Nanobody Swaps Against Glutaredoxin 2

The target is glutaredoxin 2 from Jonesia: MAASDALVVLYSRSTCPLCDDARATVERVCRDVGATWTEILIDDSPSLIAAFGEYVPVVEVGGVQQGFWHIDSQRLRRAVERSQPGG

The starting binder is a nanobody, numbered sequentially along its chain: QVQLVESGGGLVQAGGSLRLSCAASGIAVRDHPMAWYRQDPGKQRALVARIKTSGSLIYDDSVKGRFTISRDNAKNTVHLQMNSLKPEDTAVYYCNALDKEEHYFYWGQGTQVTVSS

Backbone model:
Amino acid sequence: MAASDALVVLYSRSTCPLCDDARATVERVCRDVGATWTEILIDDSPSLIAAFGEYVPVVEVGGVQQGFWHIDSQRLRRAVERSQPGG
Amino acid sequence: QVQLVESGGGLVQAGGSLRLSCAASGIAVRDHPMAWYRQDPGKQRALVARIKTSGSLIYDDSVKGRFTISRDNAKNTVHLQMNSLKPEDTAVYYCNALDKEEHYFYWGQGTQVTVSS
Repeated sequence: MAASDALVVLYSRSTCPLCDDARATVERVCRDVGATWTEILIDDSPSLIAAFGEYVPVVEVGGVQQGFWHIDSQRLRRAVERSQPGG
Repeated sequence: QVQLVESGGGLVQAGGSLRLSCAASGIAVRDHPMAWYRQDPGKQRALVARIKTSGSLIYDDSVKGRFTISRDNAKNTVHLQMNSLKPEDTAVYYCNALDKEEHYFYWGQGTQVTVSS
């Protein structure tokens, strides 16, 4: 299953107090800039749990992890804009 | 101004060894979780090894017993000793630091490791 053709990936867990706010930020920023995004629950992936389990939610743009826990909307917007065709 | 500068990558025959180095400035490696990630073409960056501030170590299963992460707090460096290299270890390797107070990932520029058979 190709889970991450999207430009922005939000990594989350099923029990994750900060994930609702992060999801709202990702959705809003991606809508504003016209970027695709998806969410991956890490619960069943030992490698993702090892990498991100203590740090969810984690936001990744173009395969590069940008931030964790409290997602800064301006930093995310800048990362997304750098990864889109700019003219 | 945080900078992470990797070195030590290159071309090596299968079964060989490389030692990657990451020189940090703007942060102290003793105060941050430090890691090596790899990136294959068209894929996300994946954790290879992490050393926590406590000294606890995490390794991806595919490298256990072959790779060793270490840090030298006095020189402010992090290393990855890569032994028994296989063609499947070919990737760009990135030094990484987590800033828990600012909630940021810091990355180096990457160093290419190529393992030929």

All structures and outcomes here are model predictions, untested by experiment.

Problem: Would the binder swaps R50Y+Y104F be expected to tighten or loosen the starting design's grip on the target?

Solution: Loosen it greatly. In the starting design, our template, Arg50 in CDR2 hydrogen-bonds to the backbone of target Ala51, and Tyr104 in CDR3 rests against target Arg75. The mutant has no reliable pose, so its contacts cannot be read. Replacing arginine is the bigger chemical change, but either swap could be responsible.

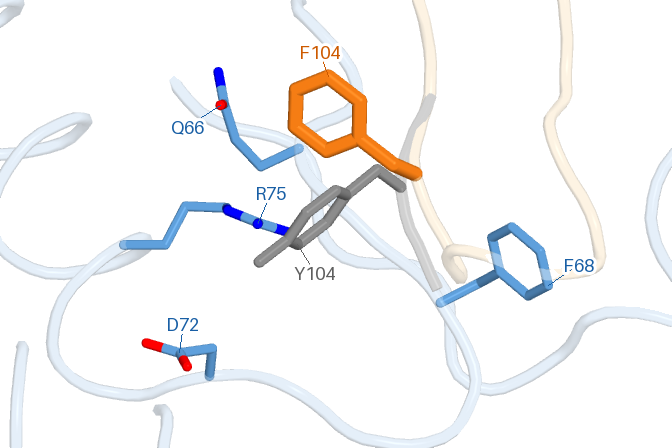
Y104F near target Phe68, Asp72 and Arg75, with the old side chain gray, the new one orange and target residues blue. Here and below, any dashes link polar atoms that lie close in one sampled model; the text follows the consensus of the predictions, so the two can differ.

Problem: Is P33L+K100G predicted to strengthen binding?

Solution: No, it probably weakens it sharply. In the template, Pro33 in CDR1 grazes target Tyr55, and Lys100 in CDR3 lies against target Trp69. The mutant cannot be placed with confidence. Losing a rigid proline and gaining a flexible glycine may unsettle the loops.

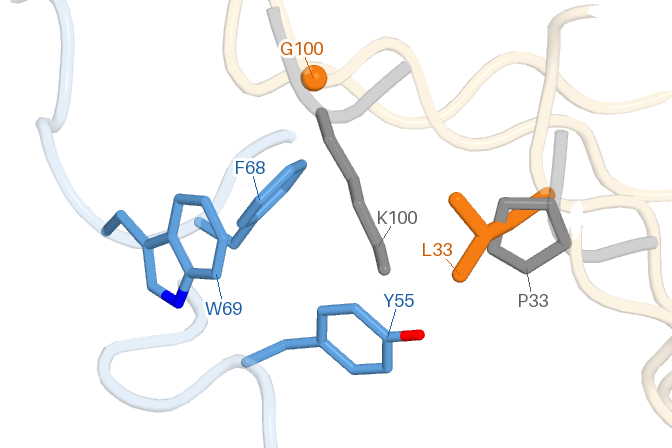
P33L+K100G with target Tyr55, Phe68 and Trp69.

Problem: Could you tell me whether H103G+Y104E makes this a weaker binder in the model?

Solution: Not weaker; much stronger, in fact. Gly103 gives up histidine's packing on target Trp69 and His70 but keeps the backbone-to-backbone hydrogen bond with target Phe68. Glu104 still lies against target Arg75 and adds a salt bridge to it. Charge pairing may help, as may a CDR3 freed of bulk. This mutant becomes the template.

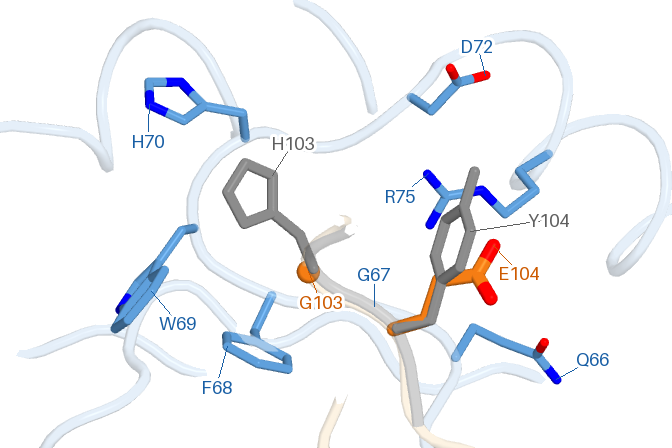
H103G+Y104E with target Phe68, Trp69, His70 and Arg75.

Problem: True or false: T53V+K100E+E104L would cost the binder some predicted binding.

Solution: False; it gains binding. Glu100 keeps lysine's packing on target Phe68 and Trp69, and adds packing and a hydrogen bond to target Tyr55, plausibly because a carboxylate suits the tyrosine hydroxyl. Leu104 still leans on target Arg75, so the lost salt bridge appears dispensable, as does binder Glu102's lost backbone hydrogen bond to that arginine. Position 53 in CDR2 makes no lasting contact either way. All three swaps enter the template.

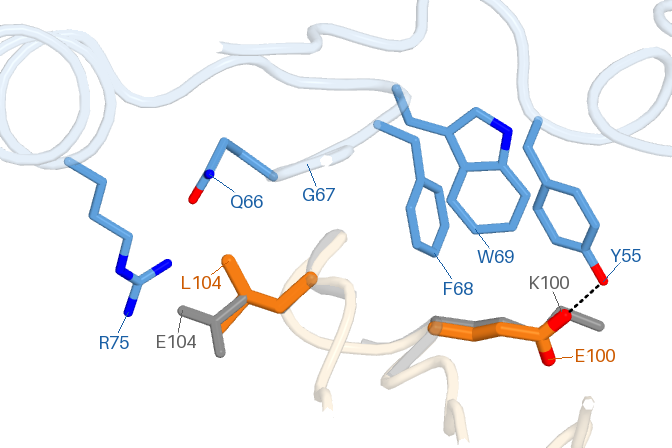
K100E+E104L with target Tyr55, Phe68, Trp69 and Arg75.

Problem: Tell me whether D99W+G103S+L104Q is expected to bind better or worse than the template.

Solution: Far worse. Ser103 adds packing and another hydrogen bond to target Phe68, and Gln104 trades packing on target Arg75 for a hydrogen bond. Trp99, like the aspartate before it, only brushes target Phe68. However, binder Phe105 loses its packing on target Phe52 and its backbone pairing with target Gln66, suggesting that the new contacts come at the expense of CDR3's overall fit.

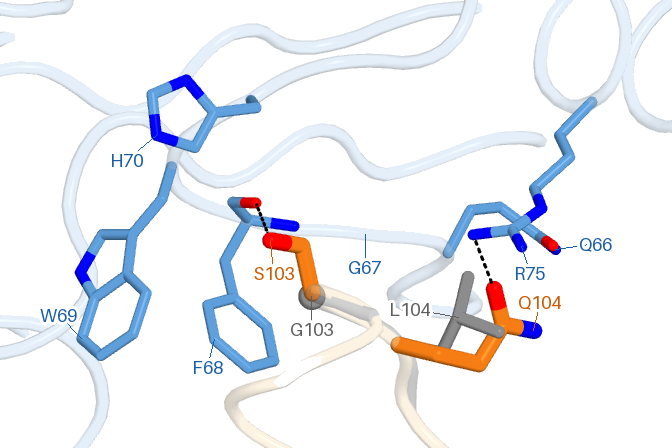
G103S+L104Q with target Gln66, Phe68 and Arg75.

Problem: Would I58L+E100F+G103K tighten or loosen the modelled grip?

Solution: Loosen it considerably. Phe100 touches the same target aromatics as glutamate but cannot hydrogen-bond to Tyr55. Lys103 adds packing on target Phe68 and Trp69, while Leu58 in CDR2 loses a faint contact with target Ala50. Binder Tyr37 replaces Arg50 in bonding to target Ala51, and binder Gln44 picks up target Tyr11. The binder may be shifting to accommodate the bulkier loop.

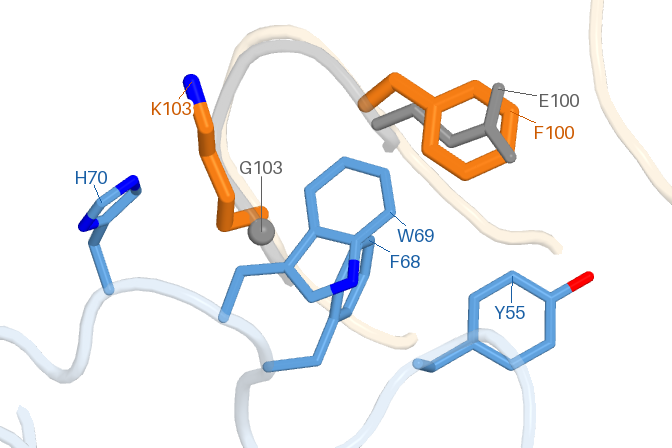
E100F+G103K with target Tyr55, Phe68 and Trp69.

Problem: Is G103H+L104Y likely to strengthen predicted binding?

Solution: No, it probably weakens it. Both swaps restore starting residues. His103 regains its packing on target Trp69 and His70, and Tyr104 rests on target Arg75 as leucine does. The contacts do not explain the decline, but they show that touching more of the target need not help.

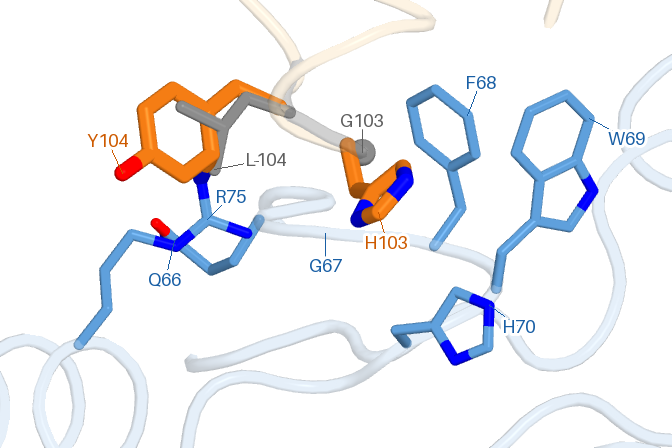
G103H+L104Y with target Phe68, Trp69, His70 and Arg75.

Problem: I wonder, does I58K+E100K make this a weaker binder in the predictions?

Solution: Yes, a weaker binder. Lys58 skims target Ala50 just as isoleucine does. Lys100 stays on target Phe68 and Trp69 but loses both the packing and the hydrogen bond with Tyr55. That loss is a plausible cause, though the added positive charge at either position could also matter.

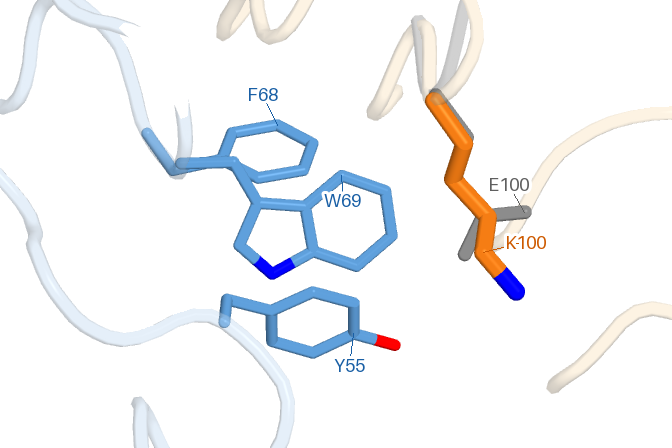
E100K with target Tyr55, Phe68 and Trp69.

Problem: True or false: E100Y+E102F+G103L is expected to cost some binding.

Solution: True, binding is lost. Tyr100 preserves glutamate's contacts, including the hydrogen bond to target Tyr55, so that bond alone is no guarantee. Position 102 has no stable target contact before or after. Leu103 adds packing on target Phe68, Trp69 and His70. The contacts offer no clear cause, though CDR3 does become bulkier and loses two negative charges.

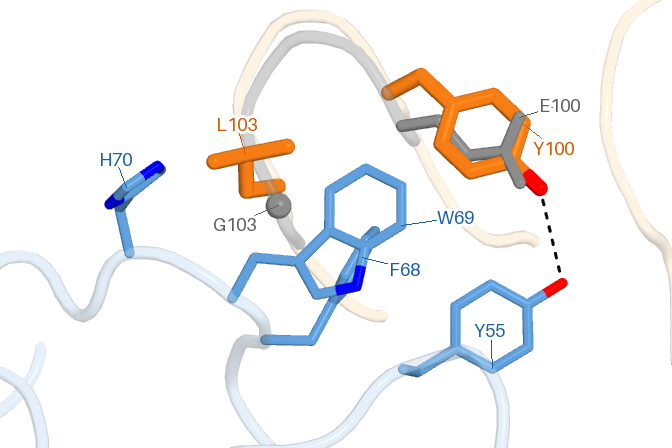
E100Y+G103L with target Tyr55, Phe68, Trp69 and His70.

Problem: Tell me whether L98V+G103L leaves predicted binding better or worse than the template's.

Solution: Much worse. Val98 in CDR3 keeps leucine's packing on target Tyr55 and Phe68, and Leu103 again reaches target Phe68, Trp69 and His70. Elsewhere, binder Glu100 loses its bond to target Tyr55, Arg45 leaves target Val64, and Tyr37 takes over from Arg50 at target Ala51. Binder Gln39 gains a bond to the backbone of target Met1. Such scattered changes suggest a less favorable seating.

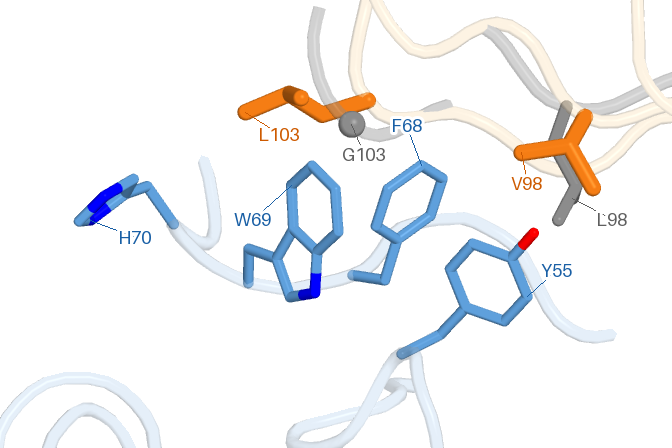
L98V+G103L with target Tyr55, Phe68, Trp69 and His70.

Problem: Would L98K+D99F+L104E be expected to tighten or loosen the grip?

Solution: Loosen it severely, and no trustworthy pose emerges. In the template, Leu98 sits against target Tyr55 and Phe68, Asp99 grazes Phe68, and Leu104 meets target Arg75. Glu104 worked in an earlier template, so suspicion falls on putting a charged lysine against those aromatic rings, or on replacing Asp99 with a large hydrophobic group.

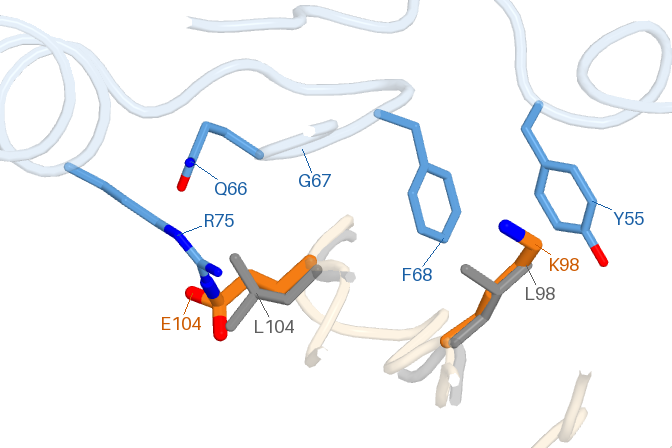
L98K+L104E with target Tyr55, Phe68 and Arg75.

Problem: Is L98A+L104M predicted to strengthen binding?

Solution: No, it is probably neutral. Ala98 still touches target Tyr55 and Phe68, and Met104 still lies along target Arg75, both remaining nonpolar. Binder Tyr37 gains a bond to target Ala51 and packing on Ala51 and Phe52. This may offset the contacts lost between binder Arg45, Arg50 and Phe105 and target Val64, Ala51 and Gly67, respectively. The template stays.

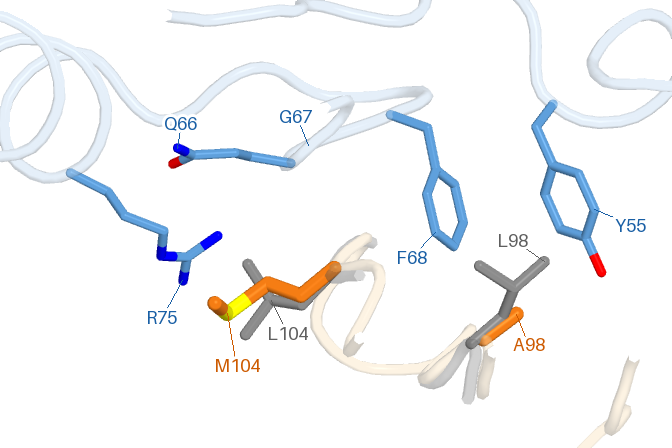
L98A+L104M with target Tyr55, Phe68 and Arg75.

Problem: Might you tell me whether P33G+K52R makes this a weaker binder, as modelled?

Solution: Yes, weaker. Arg52 in CDR2 keeps lysine's salt bridge with target Glu54. Gly33 loses proline's light touch on target Tyr55, and binder Glu100 loses its hydrogen bond to the same tyrosine. Proline may help hold this corner of the interface in shape, although the arginine could share the blame.

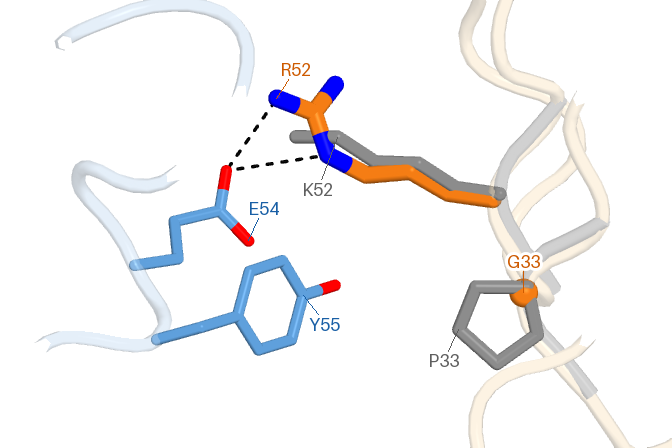
P33G+K52R with target Glu54 and Tyr55.

Problem: True or false: K52N+I58V would reduce predicted binding.

Solution: False; binding improves. Asn52 abandons the salt bridge with target Glu54 and only brushes target Tyr55, while binder Val58 keeps isoleucine's slight contact with target Ala50. Binder Arg50 now hydrogen-bonds to the backbone of Ala50 as well as Ala51. The smaller CDR2 side chains may let it settle against this target helix. Both swaps join the template.

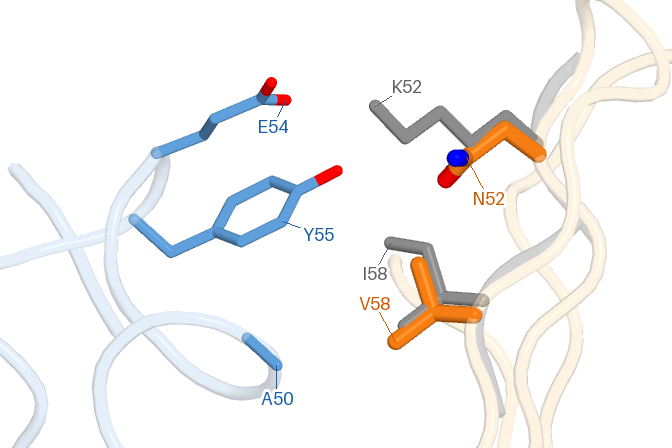
K52N+I58V with target Ala50, Glu54 and Tyr55.

Problem: Tell me whether E100K+G103H is predicted to bind better or worse than the template.

Solution: Worse. Lys100 packs on target Tyr55, Phe68 and Trp69 but lacks glutamate's hydrogen bond to Tyr55. His103 keeps the backbone bond with target Phe68 and returns to Trp69 and His70. Once again, the extra packing appears not to compensate for giving up glutamate and glycine.

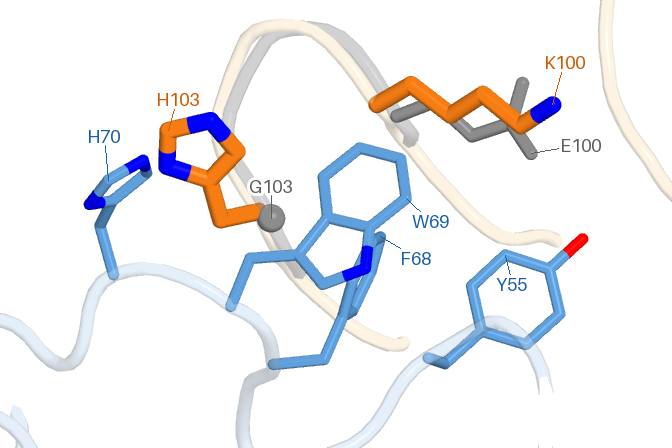
E100K+G103H with target Tyr55, Phe68, Trp69 and His70.

Problem: Would P33S+R50Y+L98Y tighten or loosen the computed grip?

Solution: Loosen it greatly, leaving no dependable pose. In the template, Pro33 skims target Tyr55, Arg50 bonds to the backbone of target Ala50 and Ala51, and Leu98 packs on target Tyr55 and Phe68. Tyr50 cannot reproduce arginine's spread of hydrogen-bond donors, and Tyr98 may be too large, but their effects cannot be separated from that of Ser33.

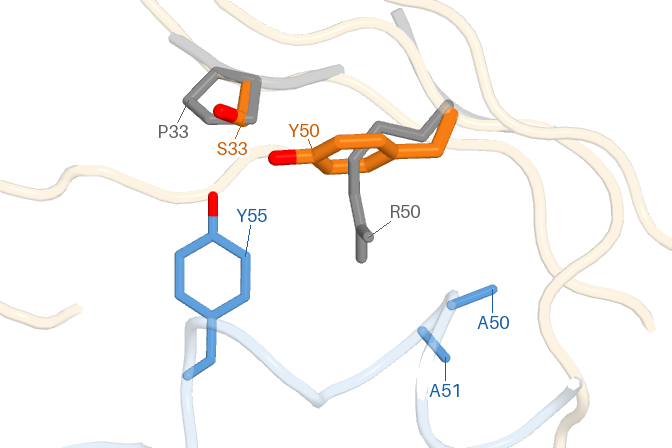
P33S+R50Y laid onto the template's pose, with target Ala50, Ala51 and Tyr55.

The best design carries K52N+T53V+I58V+K100E+H103G+Y104L and is predicted to bind far better than the start, with a confidently modelled interface. Its sequence is: QVQLVESGGGLVQAGGSLRLSCAASGIAVRDHPMAWYRQDPGKQRALVARINVSGSLVYDDSVKGRFTISRDNAKNTVHLQMNSLKPEDTAVYYCNALDEEEGLFYWGQGTQVTVSS

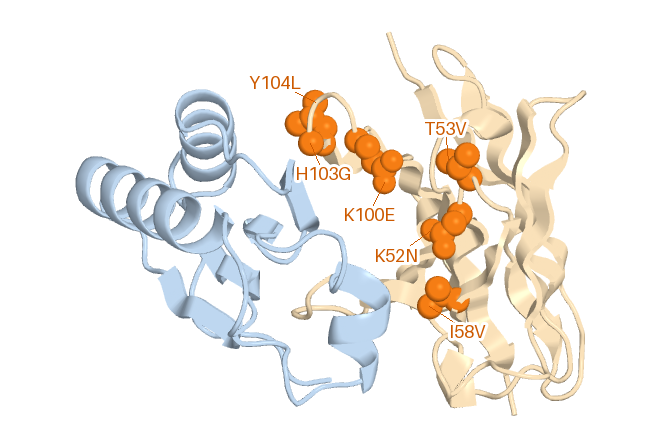
The final complex, with the target pale blue, the binder pale orange and side chains that differ from the start as orange spheres.

What does this target want? The predictions favor a binder that lies along its strand from Val64 to Phe68. Binder Phe105 spreads an aromatic ring over Gln65 to Phe68 and target Phe52 and Val58, while Trp107 covers Val64 and Gln65. Binder Arg45, Gly103 and Phe105 pair backbones with target Gly63, Phe68 and Gln66, and framework Gln44 and Leu47 rest on target Glu60 and Ala51.

Around this core, the predictions favor a modest nonpolar side chain at binder position 98, glutamate at 100 facing target Tyr55, glycine at 103, and leucine or perhaps methionine at 104 against target Arg75. They also favor Pro33, arginine at 50 to donate hydrogen bonds to the target helix, and smaller residues at 52 and 58. Neither salt bridge, to target Glu54 or Arg75, appears necessary.

The predictions discourage any side chain at 103, lysine or aromatics at 100, large aromatics at 99, lysine or tyrosine at 98, and tyrosine at 50. Since every mutant combines swaps, these preferences are inferred from recurring patterns and shared outcomes, with no single swap tested alone.